Researcher: The target is a putative acetyltransferase from Oceanospirillaceae, possibly just one domain of it: MDINLRQVRNTEFDAVYGILHENATWLLSRDILQWPLDWLESISPVIKTSIDAGLFYAVEIDNEVAAVCEIKTAPEILWGNNQTEALYIHKLAIRRKYSDYGLGRNILDLIKSKAKQKNINFLRLDCVAHNDKLREYYESCGFNLEGIVDAGEVNLALYELYIQR

The starting binder is an antibody Fv: VH: EVQLVQSGAEVKKPGESLKISCKGSGYTFTRYAIGWVRQMPGKGLEWMGFIILEEDAINYAPSFQGQVTISADKSISTAYLQWSSLKASDTAMYYCARGSSSRYRRAFNSWGQGTLVTVSS VL: DIQMTQSPSSLSASVGDRVTITCRASQSIYKLLAWYQQKPGKAPKLLIYAASKLQSGVPSRFSGSGSGTDFTLTISSLQPEDFATYYCQQVLTLPKTFGQGTKVEIK

Where is the site?

Modeller: Numbering sequentially along each chain, it covers a partly helical stretch of the target from Leu28 to Val46, a patch from Glu76 to Leu78, Asp126, and the region around the Ala151 to Glu153 loop. It mixes hydrophobic and acidic side chains. All structures and outcomes here are predictions, not laboratory measurements. Binder residues carry a VH or VL label, and all others belong to the target.

Researcher: VL Thr93, in CDR-L3, hydrogen-bonds to Glu41. Does VL T93H leave predicted binding better or worse than the starting design, our initial reference?

Modeller: Better, so this candidate becomes the reference. The histidine keeps the hydrogen bond and also rests against Leu37 and Glu41, while VL Leu94 gains contact with Asp38. The ring probably covers more of the helix without giving up a polar partner for the glutamate.

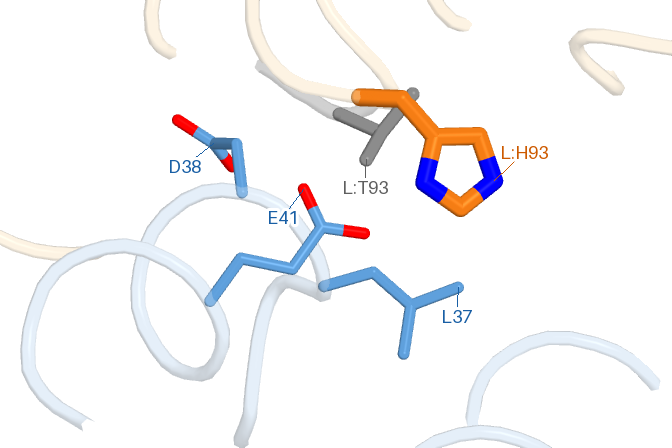
VL T93H with the old side chain in gray, the new one in orange, and target Leu37, Asp38 and Glu41 in blue. In every panel, a dashed line is a polar contact in that particular model; the text counts only contacts that most of the models share.

Researcher: VH Ile52, in CDR-H2, only grazes Trp39, Ser42 and Ile43. Is VH I52L predicted to be affinity-enhancing, affinity-reducing or affinity-neutral?

Modeller: Affinity-enhancing in the prediction, and it is carried forward. Leucine grazes the same residues. Nearby, VH Glu55 gains a hydrogen bond to Trp39 and VH Ala57 loses contact with Ile43. The benefit may be indirect, with the different branching letting the loop settle differently.

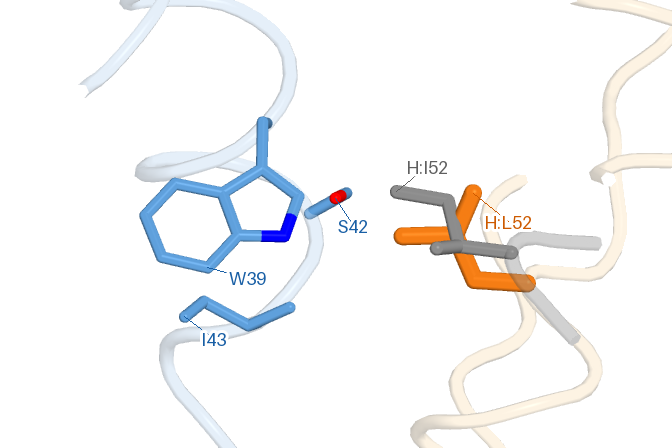
VH I52L beside target Trp39, Ser42 and Ile43.

Researcher: VL Leu94, in CDR-L3, lies against Asp38, Glu41 and Ser42, and its backbone hydrogen-bonds to Glu41. Relative to the reference, is VL L94Y modelled as tighter or looser?

Modeller: Far looser in the model, so leucine stays. Tyrosine touches Asp38 and hydrogen-bonds to Ser42, but the backbone bond to Glu41 disappears. Ser42 also loses its contact with VH Phe50 and its backbone bond with VH Asn59. The large ring probably crowds a spot where both chains meet the helix.

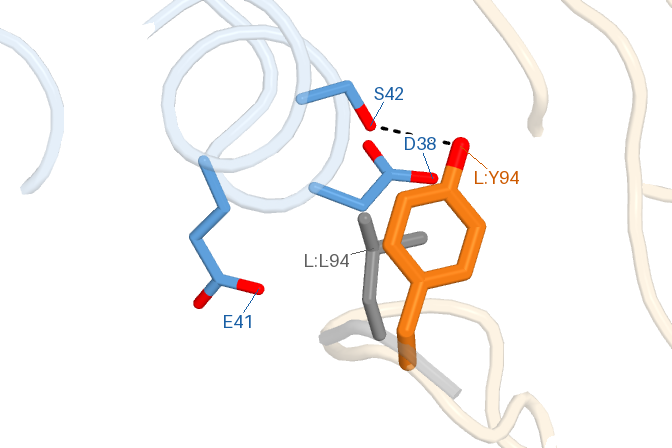
VL L94Y beside target Asp38, Glu41 and Ser42.

Researcher: VH Arg105, in CDR-H3, leans on Glu153 and forms a salt bridge with it. Tell me whether VH R105G makes predicted binding better or worse.

Modeller: Better, and this is the new reference. Glycine makes no lasting contact with the target, but VH Arg31 now reaches Ile77 and VH Arg106 meets Pro36. VH Glu54 also comes near the like-charged Glu76. Glycine's flexibility may allow a fit that outweighs the lost salt bridge, particularly as VH Arg106 pairs with Glu153 in this pose.

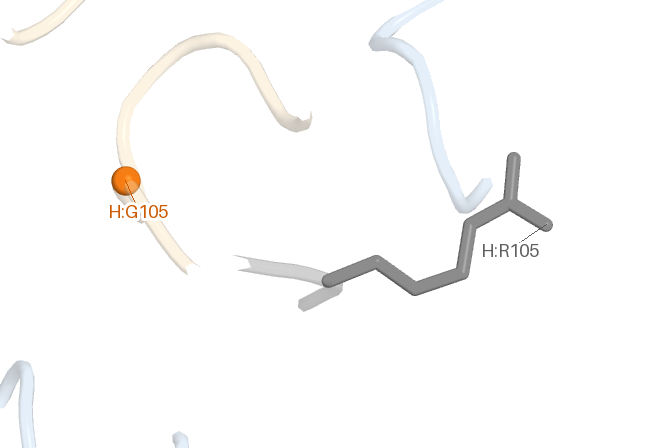
VH R105G with the old binder laid onto the new pose and no target residue close enough to draw.

Researcher: VH Phe108, in CDR-H3, has no consistent contact with the target. How would you categorise the expected effect of VH F108Y on affinity?

Modeller: Predicted affinity-neutral, so the reference stands. Tyrosine does not engage the target either. Elsewhere, VH Ser100 and VH Arg106 gain hydrogen bonds with Glu153, and the latter forms a salt bridge with Asp38, while VH Arg31 loses its bond to the Asp150 backbone. These shifts seem to bring no net benefit.

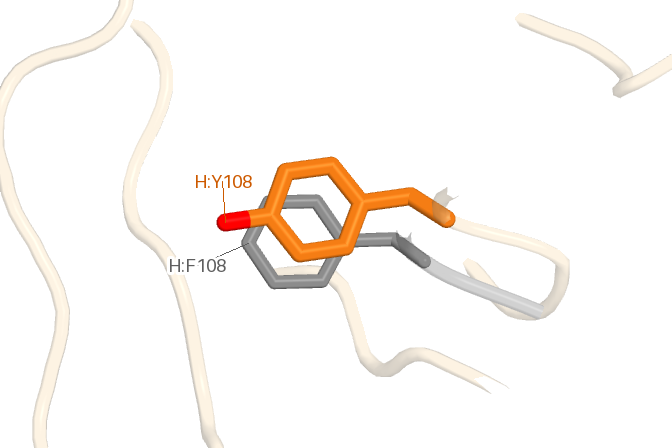
VH F108Y, with no target residue close enough to draw.

Researcher: VL Leu92, in CDR-L3, touches Leu37 and shares a backbone-to-backbone hydrogen bond with Asp38. Is the VL L92W candidate predicted to be tighter or looser?

Modeller: Much looser by prediction, and it is dropped. Tryptophan reaches both Leu28 and Leu37, but the backbone bond goes, and VL His93 no longer nestles against Leu37 and Glu41. New polar contacts elsewhere, including VL Tyr30 with Asp31, do not compensate. The bulky indole likely displaces CDR-L3 from its seat on the helix.

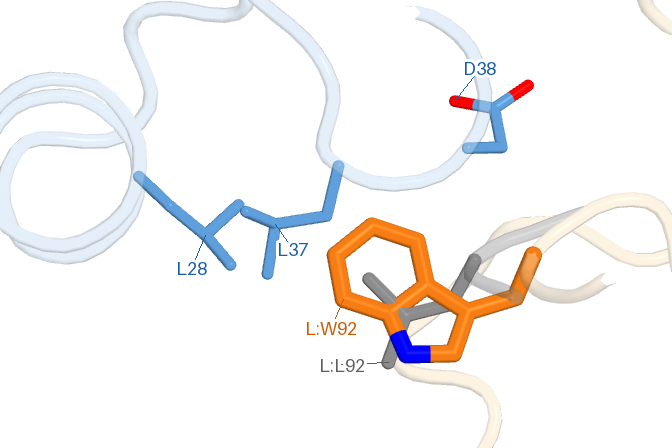
VL L92W beside target Leu28, Leu37 and Asp38.

Researcher: VH Ser100, in CDR-H3, touches and hydrogen-bonds to Glu153. Does VH S100F leave computed binding better or worse?

Modeller: Neither; computed binding looks about equal, and serine stays. Phenylalanine lies against Gly152 and Glu153 without the hydrogen bond. VH Arg106 gains polar contacts with Asp38 and Glu153, while VH Arg31 and VH Asn59 lose bonds to the target backbone. The gains and losses plausibly cancel.

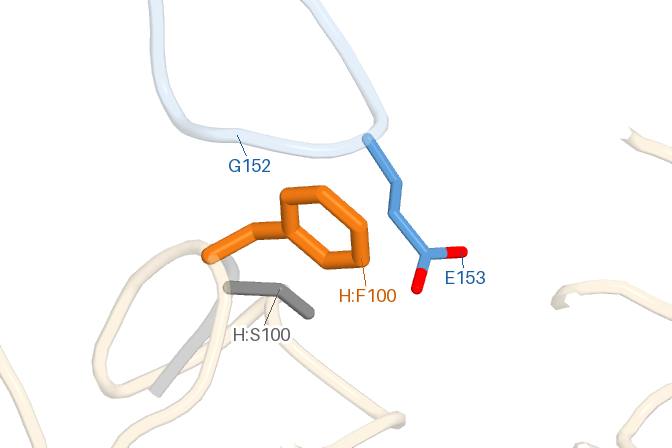
VH S100F beside target Gly152 and Glu153.

Researcher: VH Leu52, in CDR-H2, brushes Trp39, Ser42 and Ile43. Is VH L52Y expected to enhance affinity, reduce it or leave it unchanged?

Modeller: It is expected to reduce affinity, so leucine is retained. Tyrosine makes firmer contact with Trp39 and Ser42 and hydrogen-bonds to Asp38, while VH Arg31 loses its Asp150 bond. Those contacts don't readily explain the decline, though a rigid ring may fit this space poorly.

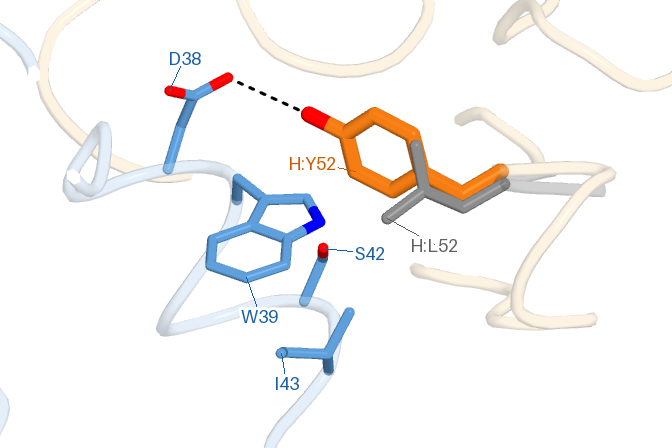
VH L52Y beside target Asp38, Trp39, Ser42 and Ile43.

Researcher: VL Tyr49, a framework residue, sits against Glu153. Relative to the reference, is VL Y49F modelled as tighter or looser?

Modeller: Neither; modelled affinity roughly matches the reference, which is kept. Phenylalanine makes the same contact, suggesting that the hydroxyl contributes little.

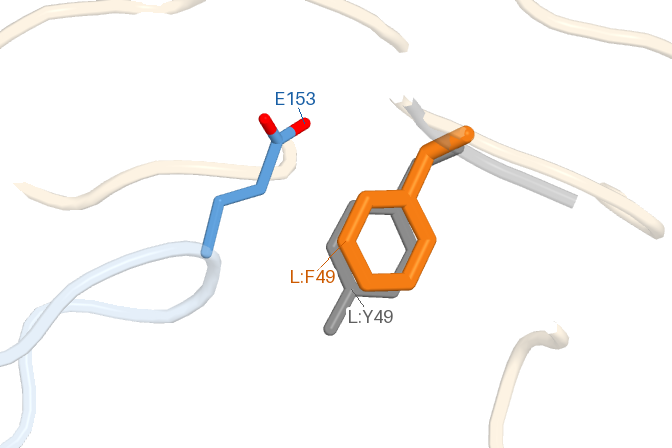
VL Y49F beside target Glu153.

Researcher: VH Arg103, in CDR-H3, forms salt bridges with Glu76 and Asp126. Is predicted binding better or worse with VH R103F?

Modeller: Worse, so arginine stays. Phenylalanine hydrogen-bonds to Trp39 through its backbone, but the salt bridges are gone. A neutral ring is probably a poor replacement for a positive charge near these acidic residues.

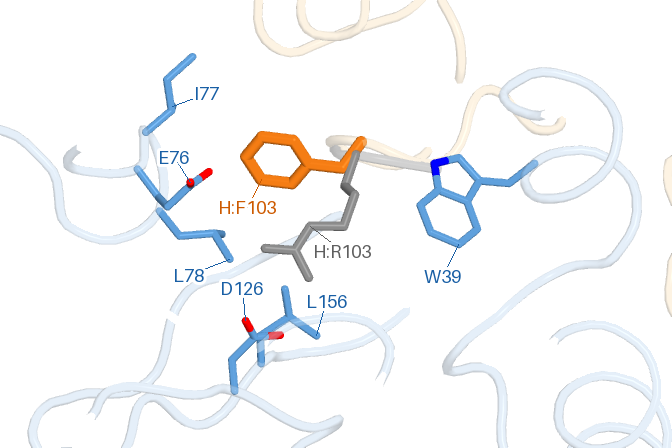
VH R103F with target residues including Trp39, Glu76 and Asp126.

Researcher: VL Leu94 contacts Asp38, Glu41 and Ser42 from CDR-L3, with a backbone bond to Glu41. Which affinity category does the prediction give VL L94Q?

Modeller: Affinity-neutral as predicted, and the reference is unchanged. Glutamine gives up leucine's packing but keeps the Glu41 bond and adds one to the Asp38 backbone. Contacts also shift elsewhere, with VH Arg106 pairing with Asp38. Unlike tyrosine, this slim, flexible side chain seems to fit without disturbing its neighbours on the helix.

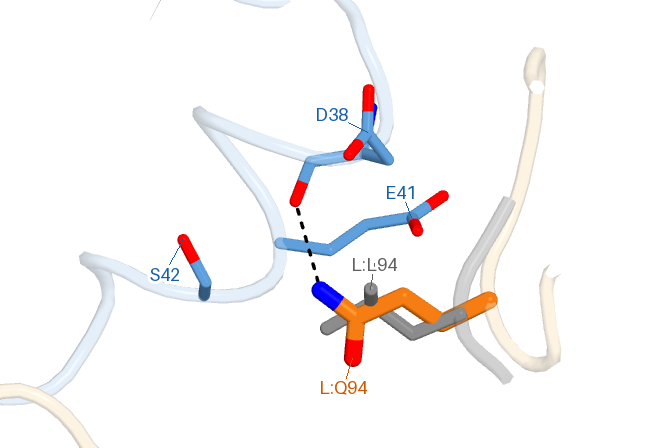
VL L94Q beside target Asp38, Glu41 and Ser42.

Researcher: Take VH Leu52 again, in light contact with Trp39, Ser42 and Ile43. Is the VH L52F candidate expected to be tighter or looser?

Modeller: Looser in the prediction, and it is set aside. Phenylalanine presses against Trp39 and Ser42, and VH Arg31 loses its Asp150 bond. Since tyrosine also fares worse, the ring is a likelier cause than the hydroxyl.

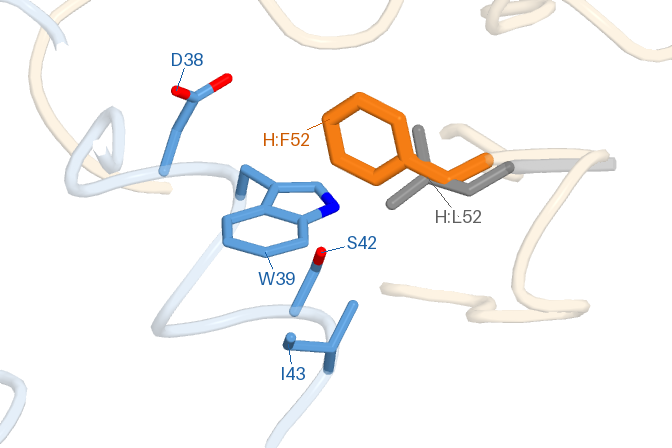
VH L52F beside target Asp38, Trp39, Ser42 and Ile43.

Researcher: VL Tyr49 meets Glu153 from the framework. Tell me whether VL Y49V leaves modelled binding better or worse.

Modeller: Neither; modelled binding is about the same, and tyrosine stays. Valine still reaches Glu153, so this contact apparently needs no aromatic ring.

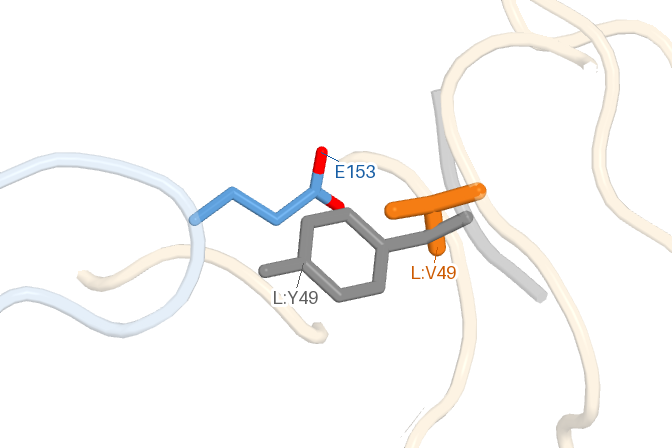
VL Y49V beside target Glu153.

Researcher: VH Arg31, in CDR-H1, touches Ile77 and hydrogen-bonds to the Asp150 backbone. Is VH R31F computed to be affinity-enhancing, affinity-reducing or affinity-neutral?

Modeller: It is computed to be neutral and is not adopted. Phenylalanine rests on Leu78 and Ala151 instead, so nonpolar contact may make up for what is lost. The Asp150 bond also vanishes in other neutral candidates, which suggests it is dispensable.

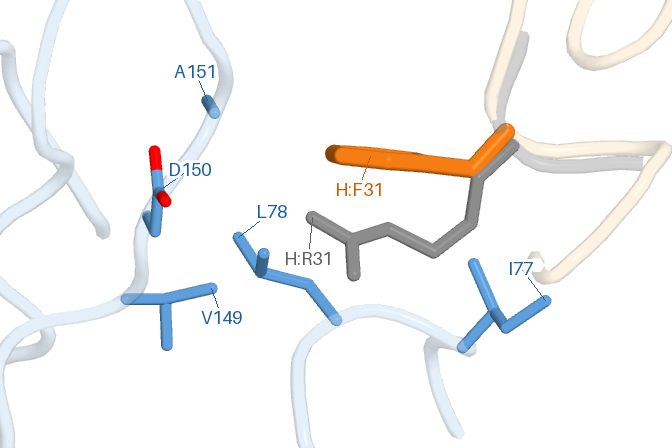
VH R31F with target residues including Ile77, Leu78, Asp150 and Ala151.

Researcher: VH Arg103 pairs with Glu76 and Asp126 from CDR-H3. Relative to the reference, is VH R103K predicted to be tighter or looser?

Modeller: Neither; predicted affinity is about level, and arginine remains. Lysine lies along Pro36 and Trp39 without those salt bridges, and contacts appear elsewhere, including VL Leu32 with Leu33. Set beside phenylalanine, this suggests that a flexible, positive side chain matters more than the particular pairings, although the new contacts may also compensate.

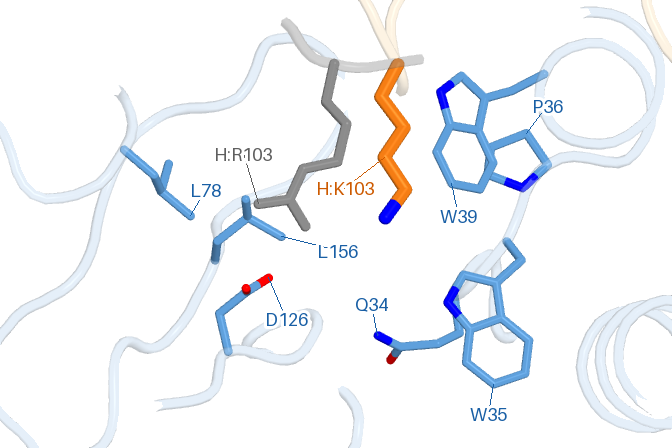
VH R103K with target residues including Pro36, Trp39 and Asp126.

Researcher: VH Ser102, in CDR-H3, shares a backbone-to-backbone hydrogen bond with Ala151. Does VH S102R make expected binding better or worse?

Modeller: Worse in the prediction, so serine is kept. Arginine preserves that bond and adds contact with Ala151, but VH Arg31 loses hold of both Ile77 and Asp150. The long, positive side chain may crowd or repel VH Arg31.

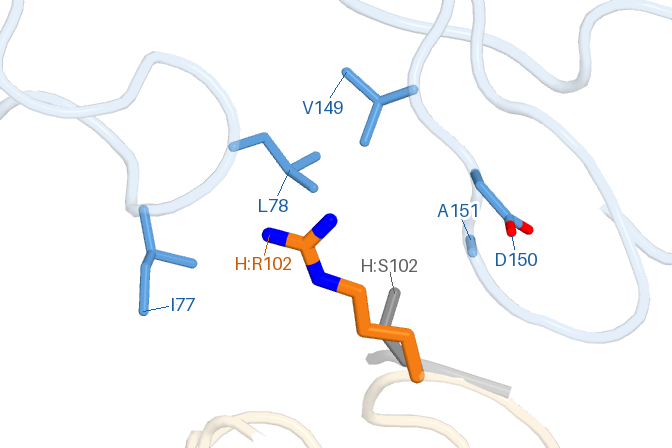
VH S102R with target residues including Ile77, Asp150 and Ala151.

Researcher: Which design is best overall?

Modeller: The one carrying VL T93H, VH I52L and VH R105G, which is predicted to bind far better than the start and has a confidently modelled interface: VH: EVQLVQSGAEVKKPGESLKISCKGSGYTFTRYAIGWVRQMPGKGLEWMGFILLEEDAINYAPSFQGQVTISADKSISTAYLQWSSLKASDTAMYYCARGSSSRYGRAFNSWGQGTLVTVSS VL: DIQMTQSPSSLSASVGDRVTITCRASQSIYKLLAWYQQKPGKAPKLLIYAASKLQSGVPSRFSGSGSGTDFTLTISSLQPEDFATYYCQQVLHLPKTFGQGTKVEIK

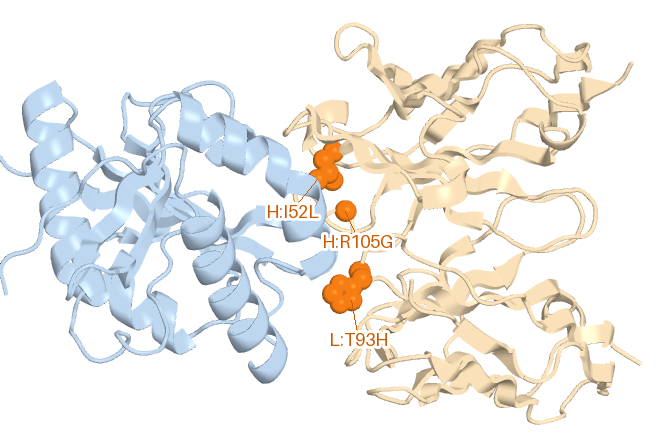
The final complex, with the target in pale blue, the binder in pale orange and the side chains that differ from the start as orange spheres.

Researcher: What does this target want from a binder?

Modeller: The predictions favor CDR-L3 seated closely on the helix from Leu37 to Ser42, with its backbone bonds to Asp38 and Glu41 intact. That means leucine at VL 92, histidine at VL 93, and leucine or glutamine at VL 94. Beside the same helix, they favor leucine at VH 52.

In CDR-H3, they favor glycine at VH 105, a small serine at VH 102, and arginine or lysine at VH 103. VH Tyr104 against Pro36 and Trp39, VH Arg106 paired with Glu153, and VL Lys96 paired with Asp38 also form part of the modelled interface, though no substitution tests them. VH 31, VH 100, VH 108 and VL 49 tolerate the replacements tried without benefiting.

The predictions argue against large aromatics at VL 92 and VL 94 above all, and also against rings at VH 52 or VH 103 and arginine at VH 102. Acidic as the site is, they favor positive charge only where it fits.